Substitutions in a minibinder for a hydroxylase domain protein

The target is an aspartyl/asparaginyl/proline hydroxylase domain-containing protein.

Target sequence: MENINWKKQHCGVIQGEYADVLELMPDLAELLKSFPENPNDFIWDVKVHMLMPNQYPCIPNWHRDMIPRDSELKEDESKIDESKPMYLWLSNAPLTIFKDEYGEEYEVEAGKWHRFTQRDWHCGQPAKEFTWHGLIRACHKDLGINSKTVNNPFENKSVLRRHCQVYLDAGNFKW

Starting binder sequence: MIVKFIFDEETGEVTVDVTKGGKKKKLVVKSKEAVDLMFDSNIDPSQIKELKSLKKELVEKALSL

Every structure and every effect on binding described here is predicted by computation, not measured.

1. Problem: In the starting binder, the first baseline, Met38 in the first helix touches target Cys164, and Ile48 in the second touches target Phe130. What does M38I/I48L do? Solution: The predicted effect is negative. The mutant cannot be placed reliably on the target, so its contacts are unknown. Both side chains stay hydrophobic, suggesting that shape matters at one or both sites.

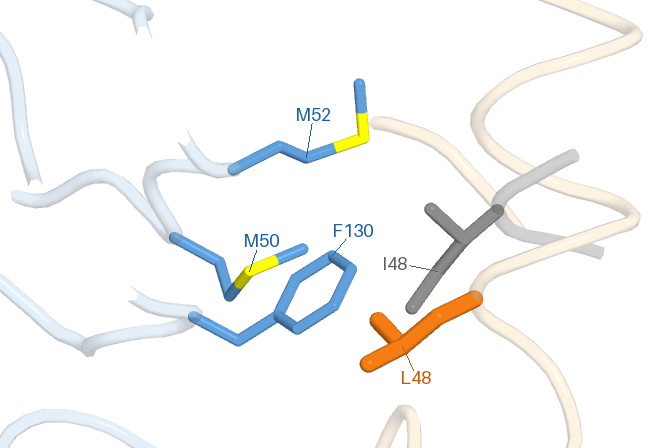
Binder substitution I48L beside target Met50, Met52 and Phe130, with the old side chain gray, the new one orange and target residues blue. Each close-up shows one of several predicted models, with close polar atoms joined by dashes; the discussion ignores those that don't recur across predictions.

2. Problem: Binder Ile2, on the first strand, rests against target Pro60, Tyr167 and Asp169, while loop residue Ile43 grazes target Met50. How does I2K/I43L fare? Solution: It has a negative predicted effect and no trustworthy bound structure. Lysine may cover the proline and tyrosine rings poorly, but either substitution could be responsible.

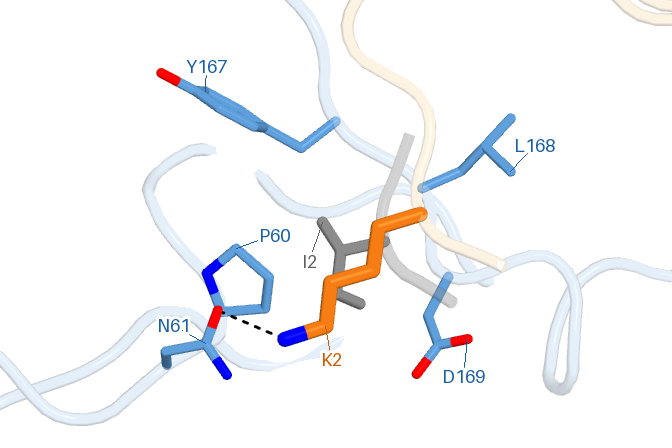
Binder substitution I2K near target Pro60, Tyr167 and Asp169.

3. Problem: Lys56, in the binder's second helix, lies against target Trp175. What follows from K56A? Solution: The predicted effect is negative, and the binding position becomes uncertain. Lysine's long chain can cover an aromatic ring that alanine probably cannot reach.

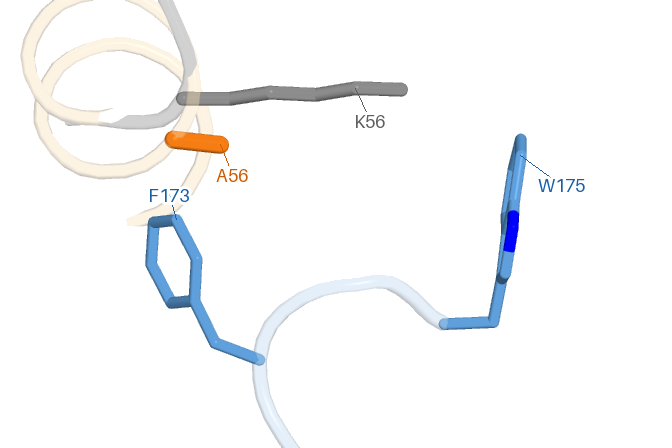
Binder substitution K56A near target Phe173 and Trp175.

4. Problem: Binder loop residue Ser41 touches target Lys7, and Lys55 in the second helix touches target Met52 and Trp175. What does S41R/K55Q change? Solution: The predicted effect is strongly positive, and this mutant becomes the baseline. Binder Arg41 hydrogen bonds to the backbone of target Lys7 and Gln9 and leans on target Trp132, while binder Gln55 keeps only the Trp175 contact. Arginine's reach and hydrogen bond donors plausibly help, though the two substitutions share the credit.

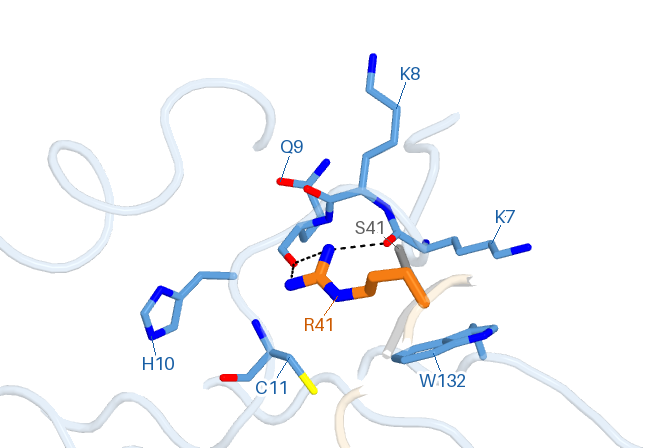
Binder substitution S41R with target Lys7, Gln9 and Trp132.

5. Problem: Binder Glu10, in a loop, touches target Arg162, and Lys52 in the second helix sits against target Met52 and Phe173. How does E10N/K52I compare? Solution: A large negative effect is predicted. Binder Ile52 keeps both neighbors, but Asn10 scarcely reaches the arginine, and binder Gln55 leaves target Trp175. Losing an acid beside Arg162 may contribute, as may shortening the chain at position 52.

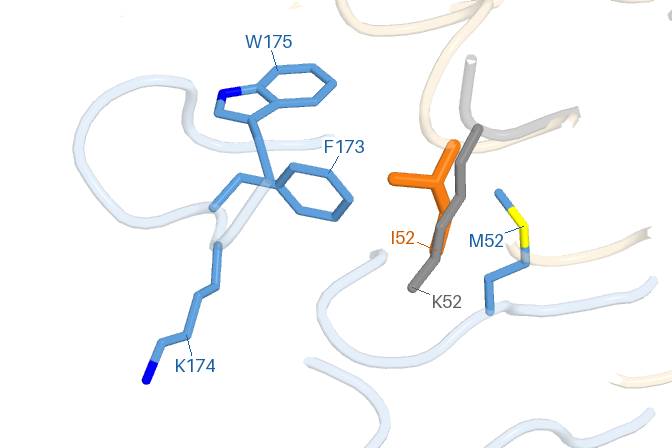
Binder substitution K52I near target Met52, Phe173 and Trp175.

6. Problem: Lys4, on the binder's first strand, lies along target Tyr167. What happens with K4E? Solution: The predicted effect is strongly negative. Binder Glu4 gains hydrogen bonds to target Gln165 and Tyr167, so the local contacts do not explain the result. Losses elsewhere may matter, including binder Met1's bond to target Asp169 and binder Arg41's contact with target Trp132.

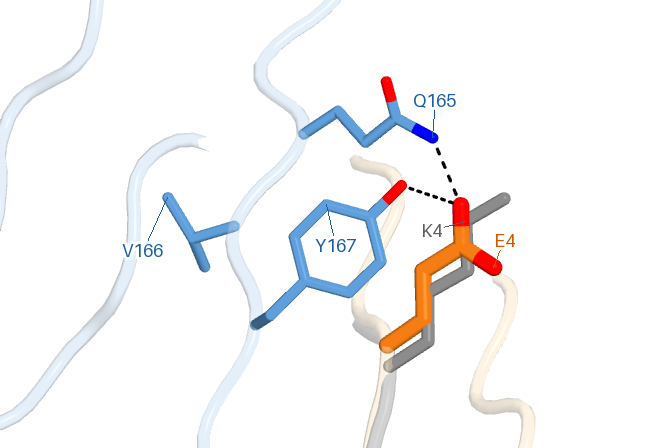
Binder substitution K4E with target Gln165 and Tyr167.

7. Problem: Phe39, in the binder's first helix, nestles among target Cys11, Arg162, His163 and Cys164. What does F39L do? Solution: Its predicted effect is large and negative. Binder Leu39 gains a backbone hydrogen bond to Arg162 but no longer touches Cys11 or His163. The broad ring probably fills this site better than leucine can.

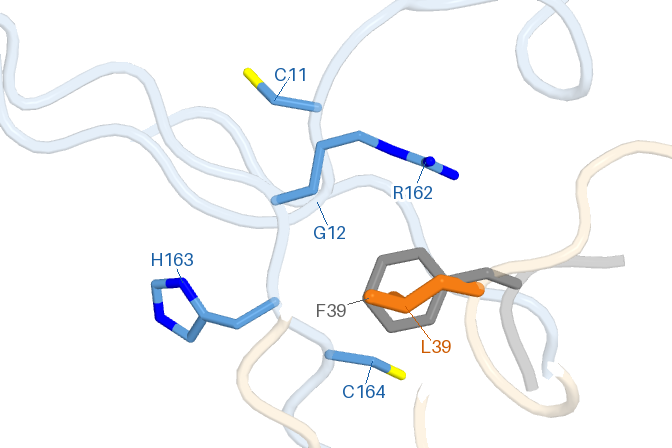
Binder substitution F39L among target Cys11, Arg162, His163 and Cys164.

8. Problem: On the binder's first strand, Ile2 touches target Pro60 and Asp169, and Val3 meets target Leu168 through both packing and a backbone hydrogen bond. How does I2S/V3A fare? Solution: The prediction is a strongly negative effect. Binder Ala3 preserves valine's contacts, but Ser2 only brushes target Leu168 and Ala170. Besides shrinking the contact surface, the mutant removes branched residues that favor strands, which may loosen the pairing.

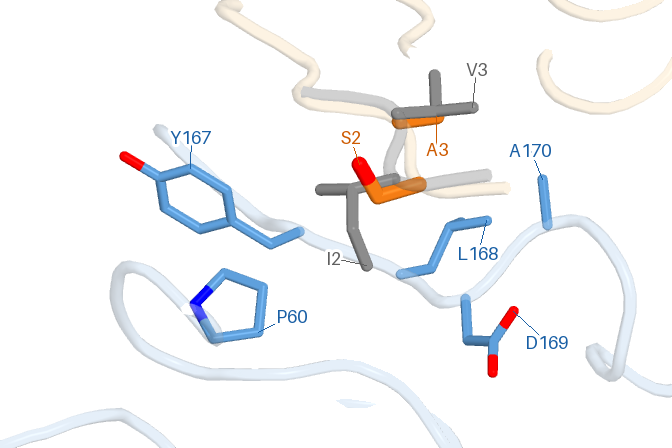
Binder substitutions I2S/V3A near target Pro60, Leu168 and Asp169.

9. Problem: Binder loop residue Glu9 makes a salt bridge and a backbone hydrogen bond with target Arg162, while binder Arg41 engages target Lys7, Gln9 and Trp132. What is expected of E9Y/R41A? Solution: Here the predicted effect is strongly negative. Binder Tyr9 keeps the backbone bond without the salt bridge, and Ala41 merely touches Lys7. The lost hydrogen bonds at position 41 are a plausible cause, though not an isolated one.

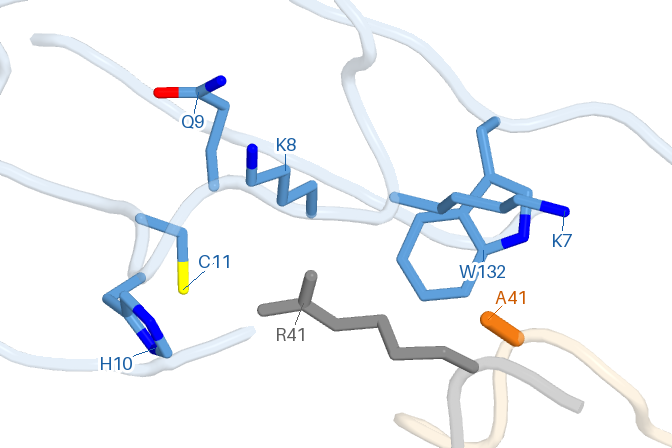
Binder substitution R41A near target Lys7, Gln9 and Trp132.

10. Problem: Binder Arg41 bonds to the backbone of target Lys7 and Gln9 and touches Trp132. What does R41M do alone? Solution: It has a large negative predicted effect. Binder Met41 touches only target Lys8. Methionine is long but has no side-chain donors, which suggests that arginine's polar tip matters beyond its length.

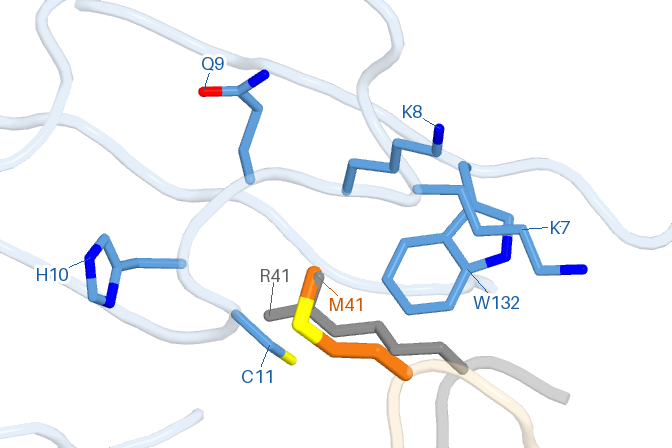
Binder substitution R41M near target Lys7, Lys8, Gln9 and Trp132.

11. Problem: Binder Glu9 forms its salt bridge and backbone bond with target Arg162, and loop residue Asp40 skims target Trp132. What comes of E9Q/D40N? Solution: The predicted effect is positive, making this the baseline. Binder Gln9 retains the backbone bond, binder Glu10 takes over the salt bridge, and Asn40 remains peripheral. An acid at position 9 seems dispensable, but the contacts do not show which substitution helps.

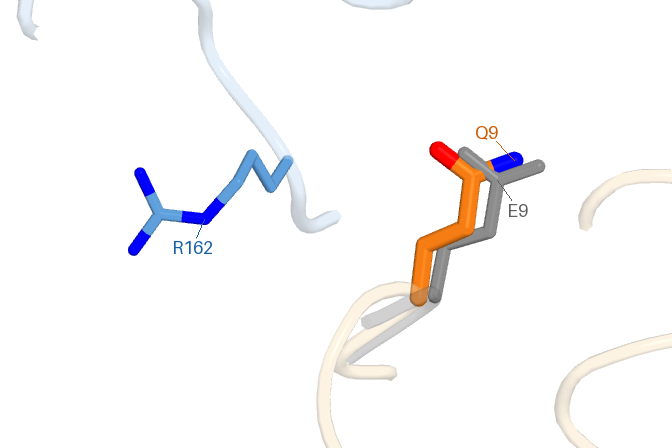
Binder substitution E9Q beside target Arg162.

12. Problem: Binder Glu10 now pairs with target Arg162, and binder Arg41 bonds to the backbone of target Lys7 and Gln9. How does E10D/R41A compare? Solution: A strongly negative effect is predicted. Binder Asp10 keeps the salt bridge and adds a bond to Arg162's backbone, whereas Ala41 only grazes target Met50. Binder Met38 and Ile43 also lose their packing against Met50. Removing the arginine is the likelier cause, given R41M.

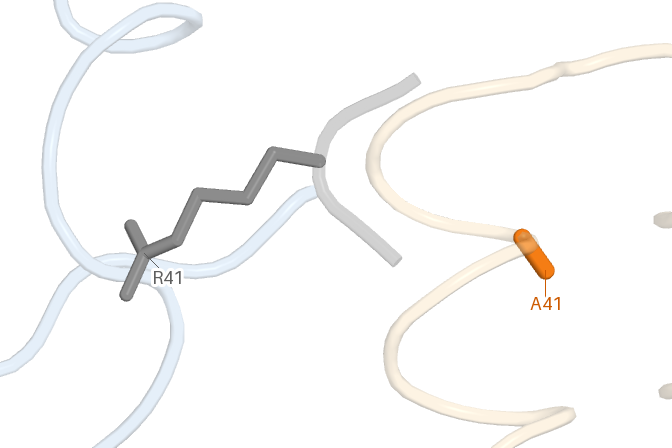
Binder substitution R41A, with the old binder overlaid on the new pose and no target residue close enough to draw.

13. Problem: Phe7, on the binder's first strand, and binder Gln9 make backbone hydrogen bonds with target Cys164 and Arg162, respectively. What does F7Q/Q9E do? Solution: The effect is predicted to be strongly negative. Both bonds survive and binder Glu9 regains its salt bridge, so these contacts offer little explanation. Phe7 may support the binder's own fold, although the reversal at position 9 could also contribute.

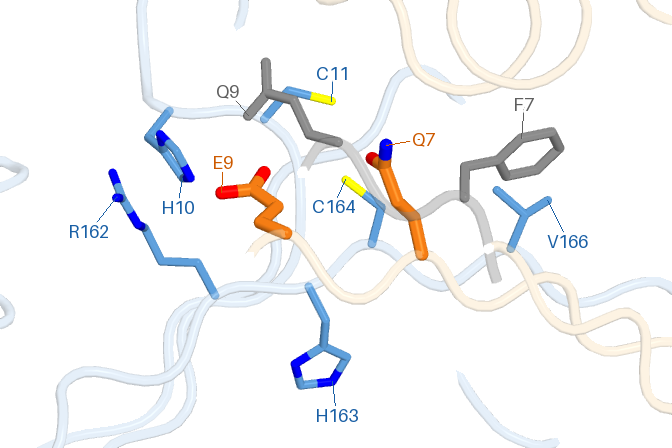
Binder substitutions F7Q/Q9E near target Arg162, His163 and Cys164.

14. Problem: Binder Gln9 bonds to the backbone of target Arg162, and Leu51 in the second helix touches target Met52. What follows from Q9N/L51Y? Solution: This mutant's predicted effect is large and negative. Binder Asn9 keeps the bond and lies against Arg162, while Tyr51 touches both target Met50 and Met52. The added contacts do not account for the outcome, and neither substitution can be singled out.

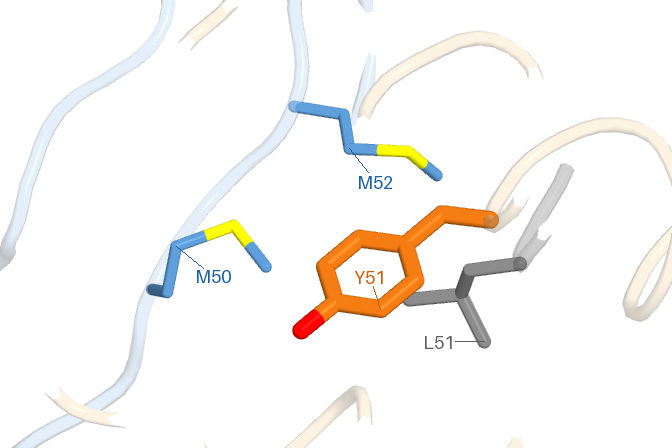
Binder substitution L51Y beside target Met50 and Met52.

15. Problem: Phe5, on the binder's first strand, bonds to the backbone of target Val166 and rests on target Leu168. How does F5Y fare? Solution: The predicted effect is strongly negative. Binder Tyr5 keeps both contacts, though binder Arg41's backbone loses its bond to target Lys7. The extra hydroxyl may be costly to bury in these hydrophobic surroundings.

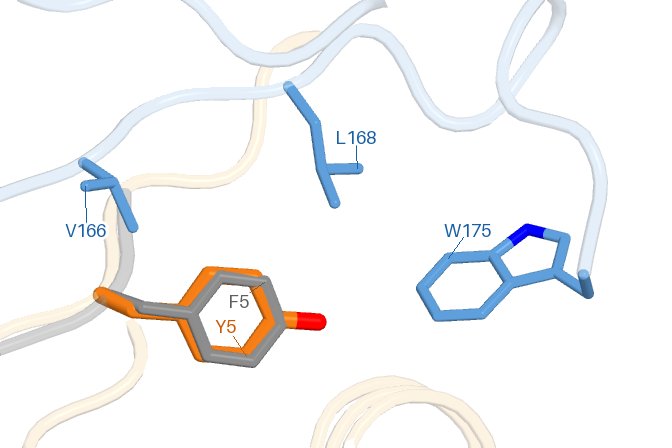
Binder substitution F5Y near target Val166, Leu168 and Trp175.

16. Problem: Met38, in the binder's first helix, touches target Met50, Cys164 and Val166. What does M38Q change? Solution: A positive effect is predicted, and the mutant becomes the baseline. Binder Gln38 hydrogen bonds to target Gln55 and the backbone of target Met50, while touching target Met52 and Cys164. Its amide probably satisfies polar groups that methionine cannot, with similar reach.

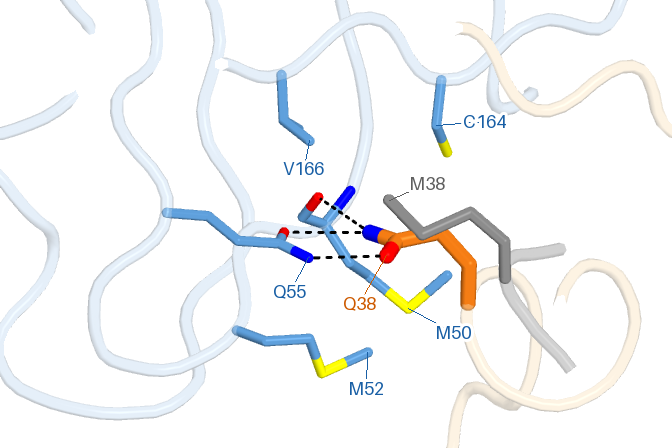
Binder substitution M38Q with target Met50, Met52, Gln55 and Cys164.

17. Problem: Ile48, in the binder's second helix, now sits against target Pro53. What is expected of I48N? Solution: Its predicted effect is strongly negative. Binder Asn48 makes only glancing contact with target Met52 and Pro53, and binder Gln38 loses its packing against Met52. A small polar side chain probably covers this nonpolar patch poorly.

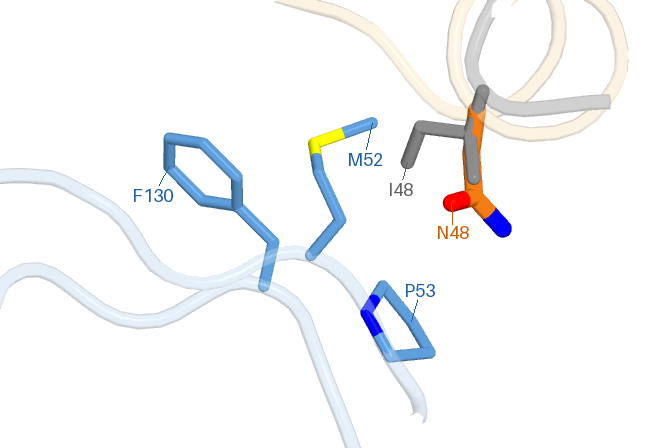
Binder substitution I48N near target Met52, Pro53 and Phe130.

18. Problem: Binder Arg41 bonds to the backbone of target Lys7 and Gln9 and touches Trp132, while binder Ile43 lies against target Met52 and Phe130. What does R41Y/I43K do? Solution: The predicted effect is large and negative. Binder Tyr41 lies against target Met50 and Met52 instead, and Lys43 finds no lasting partner. Losing either the hydrogen bonds or the hydrophobic contact could explain this.

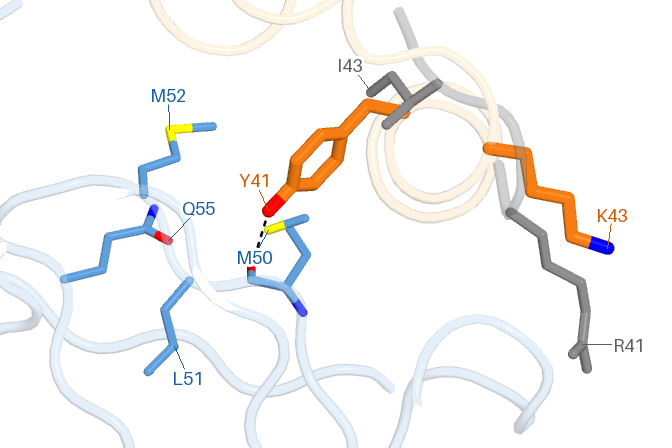
Binder substitutions R41Y/I43K near target Met50 and Met52, with the old binder overlaid on the new pose.

The best design is mutant 16, carrying E9Q/M38Q/D40N/S41R/K55Q. Its predicted effect relative to the start is strongly positive, and its interface is modelled with confidence.

Final binder sequence: MIVKFIFDQETGEVTVDVTKGGKKKKLVVKSKEAVDLQFNRNIDPSQIKELKSLQKELVEKALSL

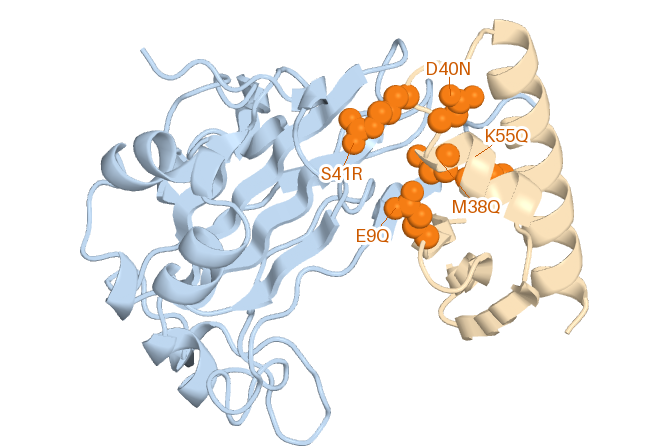
The final complex, with the target pale blue, the binder pale orange and side chains that differ from the start as orange spheres.

The predictions favor a binder strand whose positions 1, 3, 5, 7 and 9 make backbone hydrogen bonds along the target from Ala170 to Arg162. On the binder, they favor phenylalanine at 5 and 39, lysine at 4, and a long lysine at 56 against target Trp175. Binder position 41 does best with arginine, reaching the backbone of target Lys7 and Gln9, and position 38 with glutamine, bonding to target Met50 and Gln55. Isoleucine suits binder position 48, beside target Pro53. Support for binder Ile2, Val3, Phe7, Gln9, Glu10, Asn40, Ile43, Leu51, Lys52 and Gln55 is less direct, since these were changed only in pairs.

The predictions disfavor removing binder Arg41, shrinking the side chain at 39 or 56, adding polarity at 5 or 48, and placing glutamate at 4. Extra contacts alone are a poor guide, since several mutants gain them and still have a negative predicted effect.